The site on this YCII-related domain-containing protein from Acetobacteraceae posed a problem of mixed chemistry. Its largely helical surface set several carboxylates and an arginine among small and medium-sized nonpolar side chains. A binder had to cover the nonpolar patches without stranding the neighbouring charges away from water or a partner.

Target sequence: MPQYVVIAWDGTDAGAPARRLAARPAHLDNVAPMVEAGRLKIGGAIVDEAGGMIGSVCILDVASREELDHWLATDPYVTGKVWQKIEVHPMRIAVQARHG

Starting antibody Fv: VH: DVQLQESGPSLVKPSQTLSLTCSVTGDSIAGQFWSWIRKFPGNRLEYMGYVKSEELIFYNPSLKSRISITRDTSKNQYYLDLNSVTTEDTATYYCANLSKDYWGQGTLVTVSA VL: DIVLTQSPATLSVTPGNSVSLSCRASQSIFDNLHWYQQKSHESPRLLIKFASTLVSGIPSRFSGSGSGTDFTLSINSVETEDFGMYFCQQVLTQLRTFGGGTKLEIK

Computed backbone of the complex, before any changes:
């Protein structure tokens, strides 16, 4: 199963935090199937020193890069201009903690 | 050994609220997705929605104005409320954790005047 | 909504013969298709996840194939315990949708 890391950065303008807050409920709805299926292994926000969300990291299993690209084209963080720079890298999980 | 058990009334009158409880034993409901699915006469299955947390709930849009799915982690239970039922809501109702293939045995609820 | 169309509606087979059940999606769901079996008076049982992954404990005579919009569940050498309903389910979206089912019955 191909694995990818997605590293996504929010805009740096003053409106970026508000766009993330507005889109977050729809984003969580959109990723929920992958979370439930165990295909989104890790999902989280990148935070600055004050704890403000400035980006996201997702580590996921997908059937193909085509499926990943479909998700990235349709996710509310993309369509809502929350994520303005996105990196996608193939990867392999080597070590994973079992803490809840 | 994980078990799911639906409980609630088997007969509900039209316009009333259908309320069901799913009791889960052998695993904690915290941090997992817990679904309701119903099977109509004629074997059609309909996904109703899930709860994972107060911030992560999904309802089938066809039911959104009438449905509520909630949980109580201290009792290890989650719940279905379906308001304003009609005879078209007559079905066997299942609670389930789809990712782990946990299902209750199903409970038939008949909506009849 | 993503519509799943199962065919045939009923499939009659003599035990020992092999069968294939079809599920077609109204749009590409990649590999996001599960297959369930439901026997009379039982809850659904997951057989195949993600189009082709056999669930632990399910007999190897069951297999799944396909991607995109066209999917097949195959049962090699049907046994009497296999008779019942078979449903496909798409898991791409929050609104899971099920096919209408195929009834597998003795010929």
């Amino acid at each position: 199963m191909p694995q990818y890391v997605v590293i996504a950065w929010d805009g740096t303008d003053a409106g970026a935090p508000a766009r993330r807050l507005a889109a977050r409920p729809a984003h969580l709805d959109n990723v929920a199937p992958m979370v439930e299926a165990g295909r989104l292994k890790i999902g989280g926000a990148i935070v600055d020193e004050a704890g403000g969300m400035i980006g996201s990291v997702c580590i996921l299993d997908v059937a193909s890069r085509e499926e990943l690209d479909h998700w990235l084209a349709t996710d509310p963080y993309v369509t809502g201009k929350v994520w303005q720079k996105i990196e996608v890298h193939p990867m392999r999980i080597a070590v994973q903690a079992r803490h809840g | 050994d994980v078990q799911l058990q639906e409980s609630g009334p088997s007969l509900v009158k039209p316009s009333q609220t259908l309320s069901l409880t799913c009791s889960v034993t052998g695993d904690s409901i915290a941090g997992q997705f817990w679904s309701w699915i119903r099977k109509f006469p004629g074997n059609r299955l309909e996904y109703m929605g899930y709860v994972k947390s107060e911030e992560l709930i999904f309802y089938n849009p066809s039911l959104k104005s009438r449905i509520s799915i909630t949980r109580d982690t201290s009792k290890n239970q989650y719940y279905l409320d379906l308001n304003s039922v009609t005879t078209e809501d007559t079905a066997t109702y299942y609670c389930a954790n789809l990712s782990k293939d946990y299902w209750g045995q199903g409970t038939l609820v008949t909506v009849s005047a | 909504d993503i519509v799943l169309t199962q065919s045939p509606a009923t499939l009659s087979v003599t035990p020992g013969n092999s069968v294939s059940l079809s599920c077609r999606a109204s749009q590409s769901i990649f590999d996001n298709l599960h297959w369930y079996q439901q026997k009379s008076h039982e809850s659904p049982r997951l057989l195949i996840k993600f189009a082709s992954t056999l669930v632990s404990g399910i007999p190897s005579r069951f297999s799944g194939s396909g991607s995109g919009t066209d999917f097949t569940l195959s049962i090699n050498s049907v046994e009497t315990e296999d008779f019942g309903m078979y449903f496909c389910q798409q898991v791409l979206t929050q609104l899971r949708t099920f096919g209408g089912g195929t009834k597998l019955e003795i010929k």

All structures and effects described here came from a model's prediction of the interface, and none was measured. Binder residues are marked HC (heavy chain) or LC (light chain), numbered sequentially along each chain; residues without a chain label belong to the target. Each variant was compared with the working design, the best one up to that point.

## Variant 1: LC F30R

LC F30R was expected to reduce affinity greatly. In CDR-L1, the phenylalanine had rested against E66, E67 and H70 on a target helix. Arginine might seem a natural partner for those glutamates, but the model could not place the variant with confidence. The flat ring probably gave a fit that a flexible, charged chain could not reproduce. The starting design was retained.

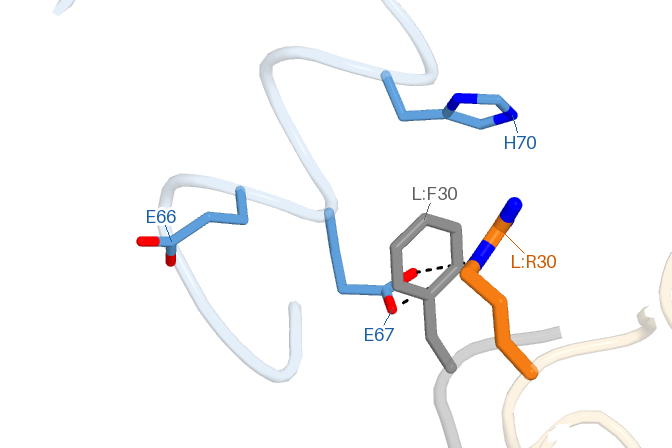
LC F30R beside target E66, E67 and H70, with the old side chain in gray, the new one in orange and target residues in blue. The close-ups each come from a single predicted structure, whose polar contacts are dashed; the text follows the consensus of the predictions, so the two can differ.

## Variant 2: LC F30L

With LC F30L, predicted affinity was also much lower. Leucine preserved the nonpolar character of the side chain facing E66, E67 and H70, yet no reliable binding arrangement emerged. Hydrophobicity alone therefore seemed insufficient, pointing to the reach or shape of the ring. Phenylalanine stayed.

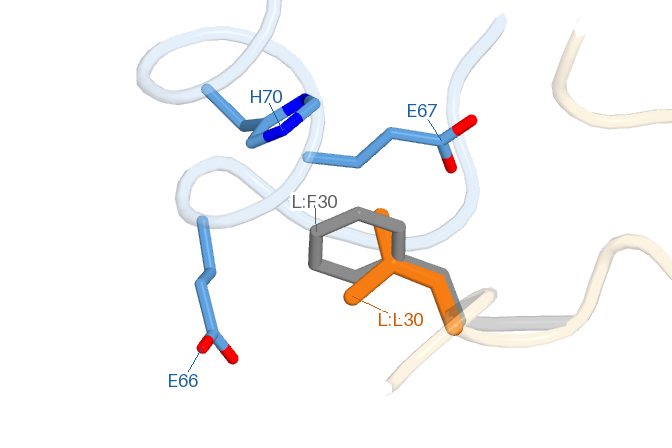
LC F30L near target E66, E67 and H70, with the variant superimposed on the earlier design's pose.

## Variant 3: LC Q94N

LC Q94N made the antibody far more likely to bind, by the model. The CDR-L3 glutamine had hydrogen-bonded to the backbone of D29 while lying against D29 and P33. Asparagine, one methylene shorter, kept the hydrogen bond and the P33 contact but gave up the packing against D29. Elsewhere, HC L56 gained contact with A32. The shorter amide may have let the helix settle more comfortably against both chains. This variant became the working design.

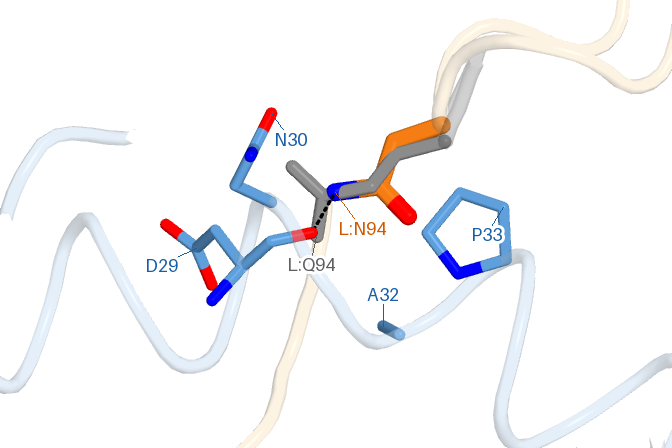
LC Q94N with target D29, N30, A32 and P33.

## Variant 4: LC F50L

Predicted affinity fell with LC F50L. In the working design, this CDR-L2 phenylalanine lay against R39, whereas leucine only grazed A37. LC N32 picked up a hydrogen bond and packing with R39, and LC R96 met P33, but these additions did not compensate. An aromatic face suits the flat, charged end of arginine, which may explain the loss. The mutation was dropped.

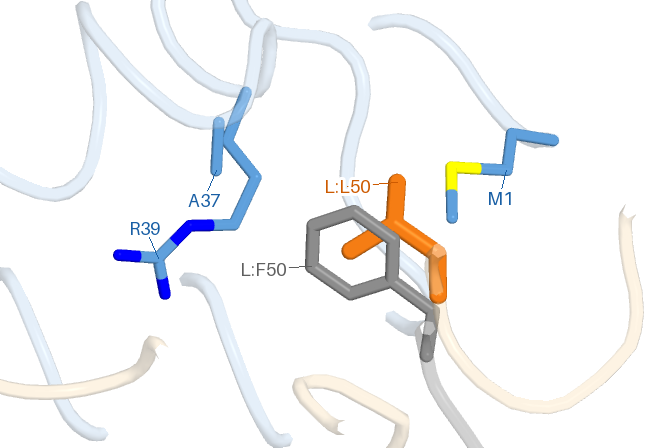
LC F50L with target M1, A37 and R39.

## Variant 5: LC D31H

The LC D31H variant was less likely to bind, by the model. The CDR-L1 aspartate had formed a salt bridge with R39 and touched A63, although it also sat near the like charge of E67. Histidine removed that repulsion, but lost the salt bridge and only brushed A63. The attraction to R39 appeared to be worth more than relief from E67, and aspartate was kept.

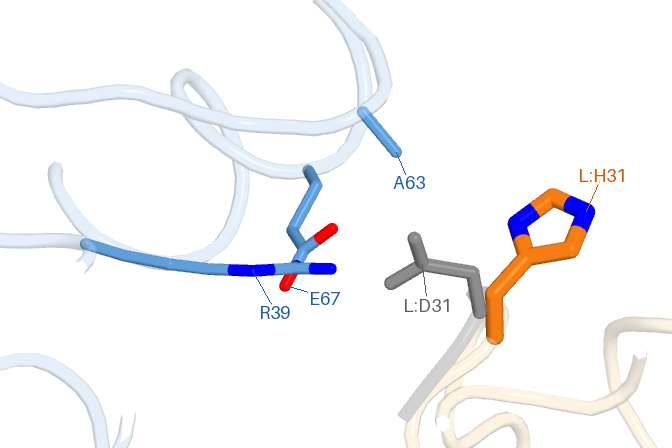
LC D31H among target R39, A63 and E67.

## Variant 6: LC R96F

LC R96F lowered predicted affinity sharply. The arginine in CDR-L3 had made a salt bridge with E36, and with phenylalanine there the modelled complex became uncertain. A ring could not neutralize a glutamate that was also covered by HC F33 and HC S99, so E36 may have been left partly buried without a counter-charge. The working design did not change.

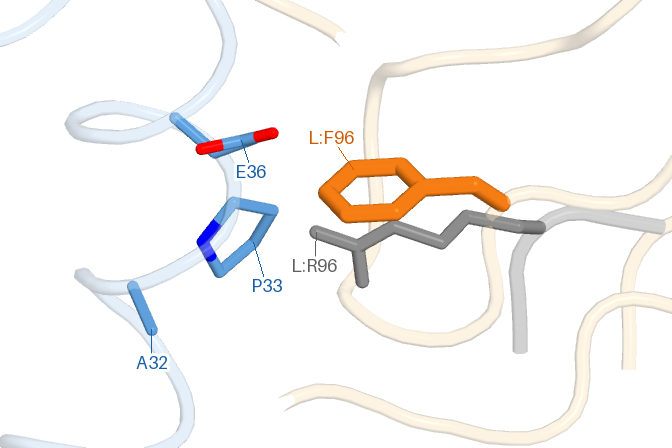
LC R96F facing target A32, P33 and E36.

## Variant 7: LC F50I

For LC F50I, the expected reduction in affinity was large. The phenylalanine's contact with R39 gave way to a complex that the model could not position dependably. Like leucine, isoleucine offered no aromatic face, and its branching close to the backbone may have made it an even poorer fit. It was not carried forward.

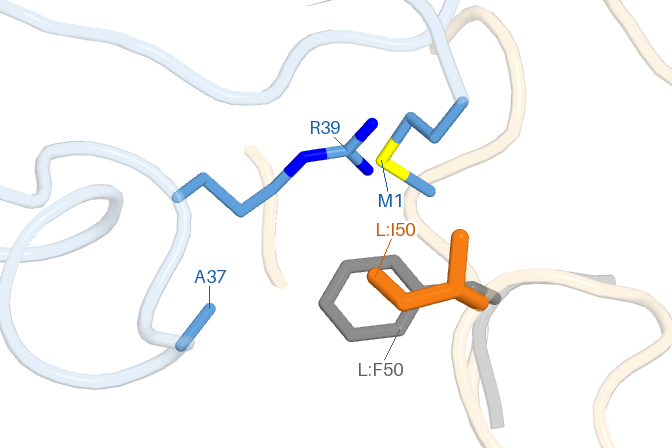
LC F50I with target M1, A37 and R39.

## Variant 8: HC Y50L

HC Y50L left the antibody much less likely to bind, by the model. The CDR-H2 tyrosine had made only glancing contact with A32, yet the leucine variant had no well-defined placement on the target. So small a contact did not explain so large an effect. Tyrosine remained in the working design.

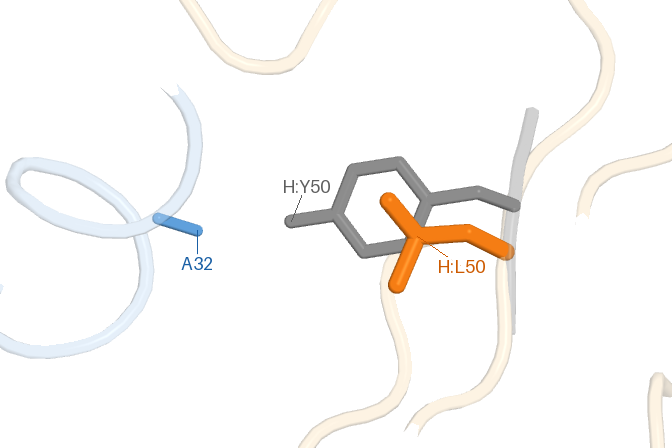
HC Y50L near target A32.

## Variant 9: HC Y50N

With HC Y50N, predicted affinity was higher. Tyrosine's faint contact with A32 was exchanged for an equally faint one with E36, and HC L56 lost its contact with A32. These changes offered no clear explanation. Given the leucine result, simply making room was unlikely to be enough; a compact polar group may have better suited the surroundings of E36. The mutation joined LC Q94N in the working design.

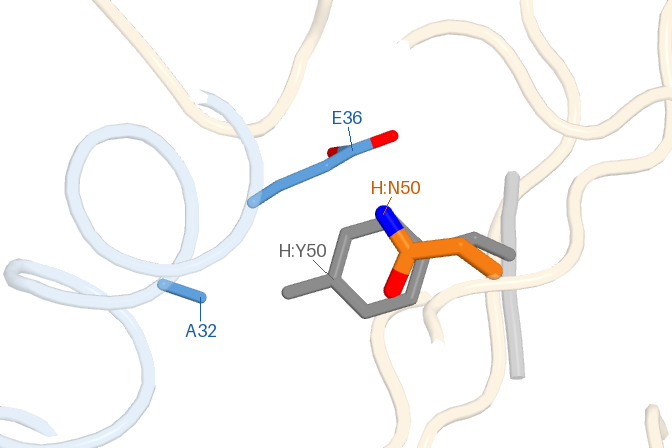
HC Y50N with target A32 and E36.

## Variant 10: LC N32S

LC N32S was expected to reduce affinity substantially. The CDR-L1 asparagine had donated a hydrogen bond to E67, while serine came only into marginal contact with E67 and R39. Although still polar, it was probably too short to keep the bond. Asparagine was retained.

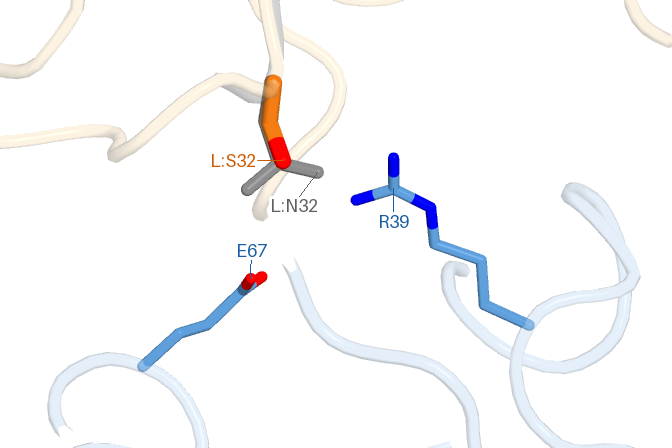
LC N32S between target R39 and E67.

## Variant 11: LC D31I

Predicted affinity was lower for LC D31I. Isoleucine maintained the contact with A63 and removed the negative charge near E67, but could not form the salt bridge with R39. LC F50, which by then also lay against A37, lost that contact. As with histidine, giving up the charge pair seemed to outweigh any benefit, and the variant was set aside.

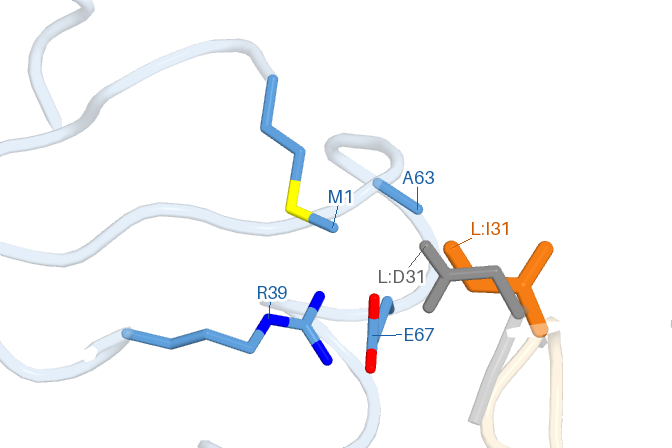
LC D31I with target M1, R39, A63 and E67.

## Variant 12: LC F50E

LC F50E made binding less likely, by the model. Phenylalanine had covered both A37 and R39. Glutamate stayed against R39 and added a salt bridge to it, but no longer reached A37, and a separate salt bridge between HC E55 and R24 disappeared. Since LC D31 already paired with R39, another carboxylate may have added too little to replace the ring. Phenylalanine was kept.

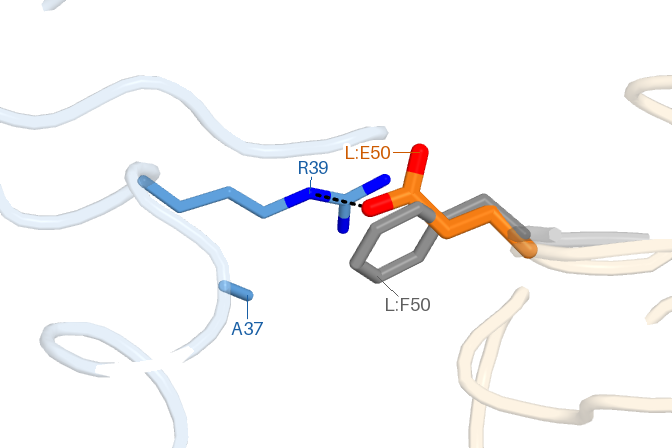
LC F50E with target A37 and R39.

## Variant 13: LC F30R

LC F30R, now made in the design carrying LC Q94N and HC Y50N, again gave much lower predicted affinity. Arginine kept contact with H70 but not with E66 or E67, and formed no salt bridge to either. The hydrogen bonds from LC N32 to E67 and from LC N94 to the D29 backbone were lost, as was the contact of LC D31 with A63. This suggested that the ring helped position the light chain as a whole. The mutation was again discarded.

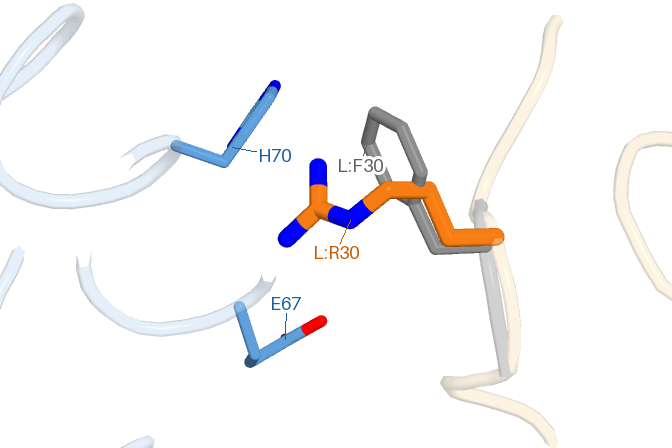
LC F30R near target E67 and H70, with the previous binder superimposed on the new pose.

## Variant 14: LC L92M

LC L92M was expected to enhance affinity. The CDR-L3 leucine had lightly touched P33 and E67, and methionine kept only the light touch on P33. The contacts did not account for the gain, though an unbranched, flexible side chain may have fitted more easily into the loop. The mutation was added to the working design.

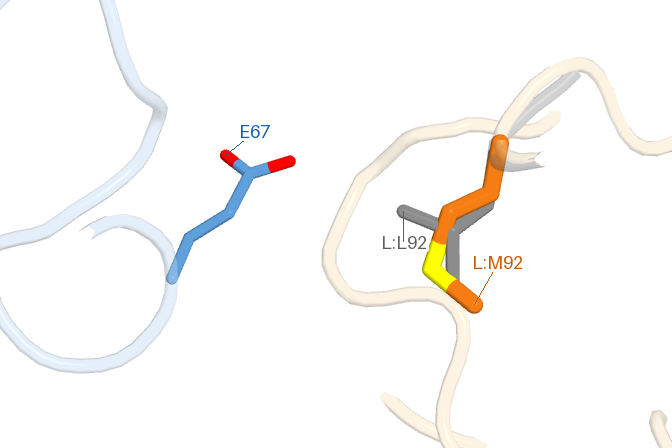
LC L92M near target E67.

## Variant 15: LC N94Q

Restoring the original residue with LC N94Q produced a large drop in predicted affinity. Asparagine had hydrogen-bonded to D29 and rested against P33. Glutamine lay against both but made no hydrogen bond in this background. Together with variant 3, this supported the idea that the shorter amide better matched the distance to the helix. Asparagine stayed.

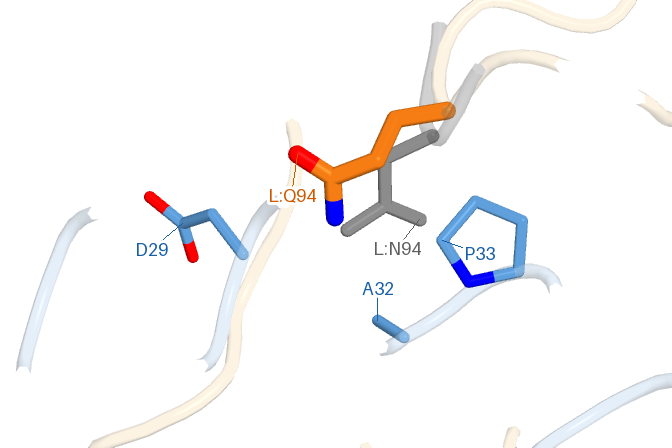
LC N94Q with target D29, A32 and P33.

## The resulting design

The best design overall was variant 14, which combined HC Y50N, LC L92M and LC Q94N. Its predicted affinity was much higher than that of the starting antibody, and its interface was modelled with confidence.

Final Fv: VH: DVQLQESGPSLVKPSQTLSLTCSVTGDSIAGQFWSWIRKFPGNRLEYMGNVKSEELIFYNPSLKSRISITRDTSKNQYYLDLNSVTTEDTATYYCANLSKDYWGQGTLVTVSA VL: DIVLTQSPATLSVTPGNSVSLSCRASQSIFDNLHWYQQKSHESPRLLIKFASTLVSGIPSRFSGSGSGTDFTLSINSVETEDFGMYFCQQVMTNLRTFGGGTKLEIK

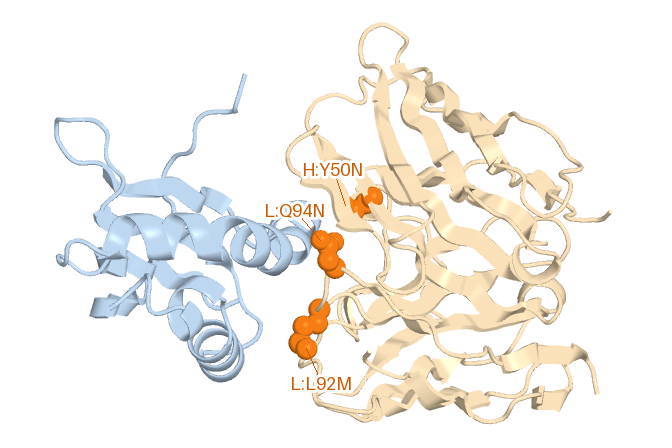
The final complex, with the target in pale blue, the binder in pale orange and side chains that differ from the start as orange spheres.

## What the target wanted

The predictions favored aromatic rings at LC F30, against E66, E67 and H70, and at LC F50, against A37 and R39. They favored opposite charges at LC D31 for R39 and at LC R96 for E36. Asparagine was preferred for the hydrogen bonds from LC N32 to E67 and from LC N94 to D29.

HC F33 covered A32, V35 and E36, HC L56 met L28, and HC S99 touched E36, but none of these was varied. Among positions with only marginal target contact, the model preferred a small polar residue at HC 50 and methionine at LC 92, for less certain reasons.

The predictions argued against replacing the light-chain rings with aliphatic or charged side chains, even where a new charge looked complementary. They also disfavored breaking the salt bridges at LC 31 and LC 96, placing leucine at HC 50, shortening LC N32 or lengthening LC N94.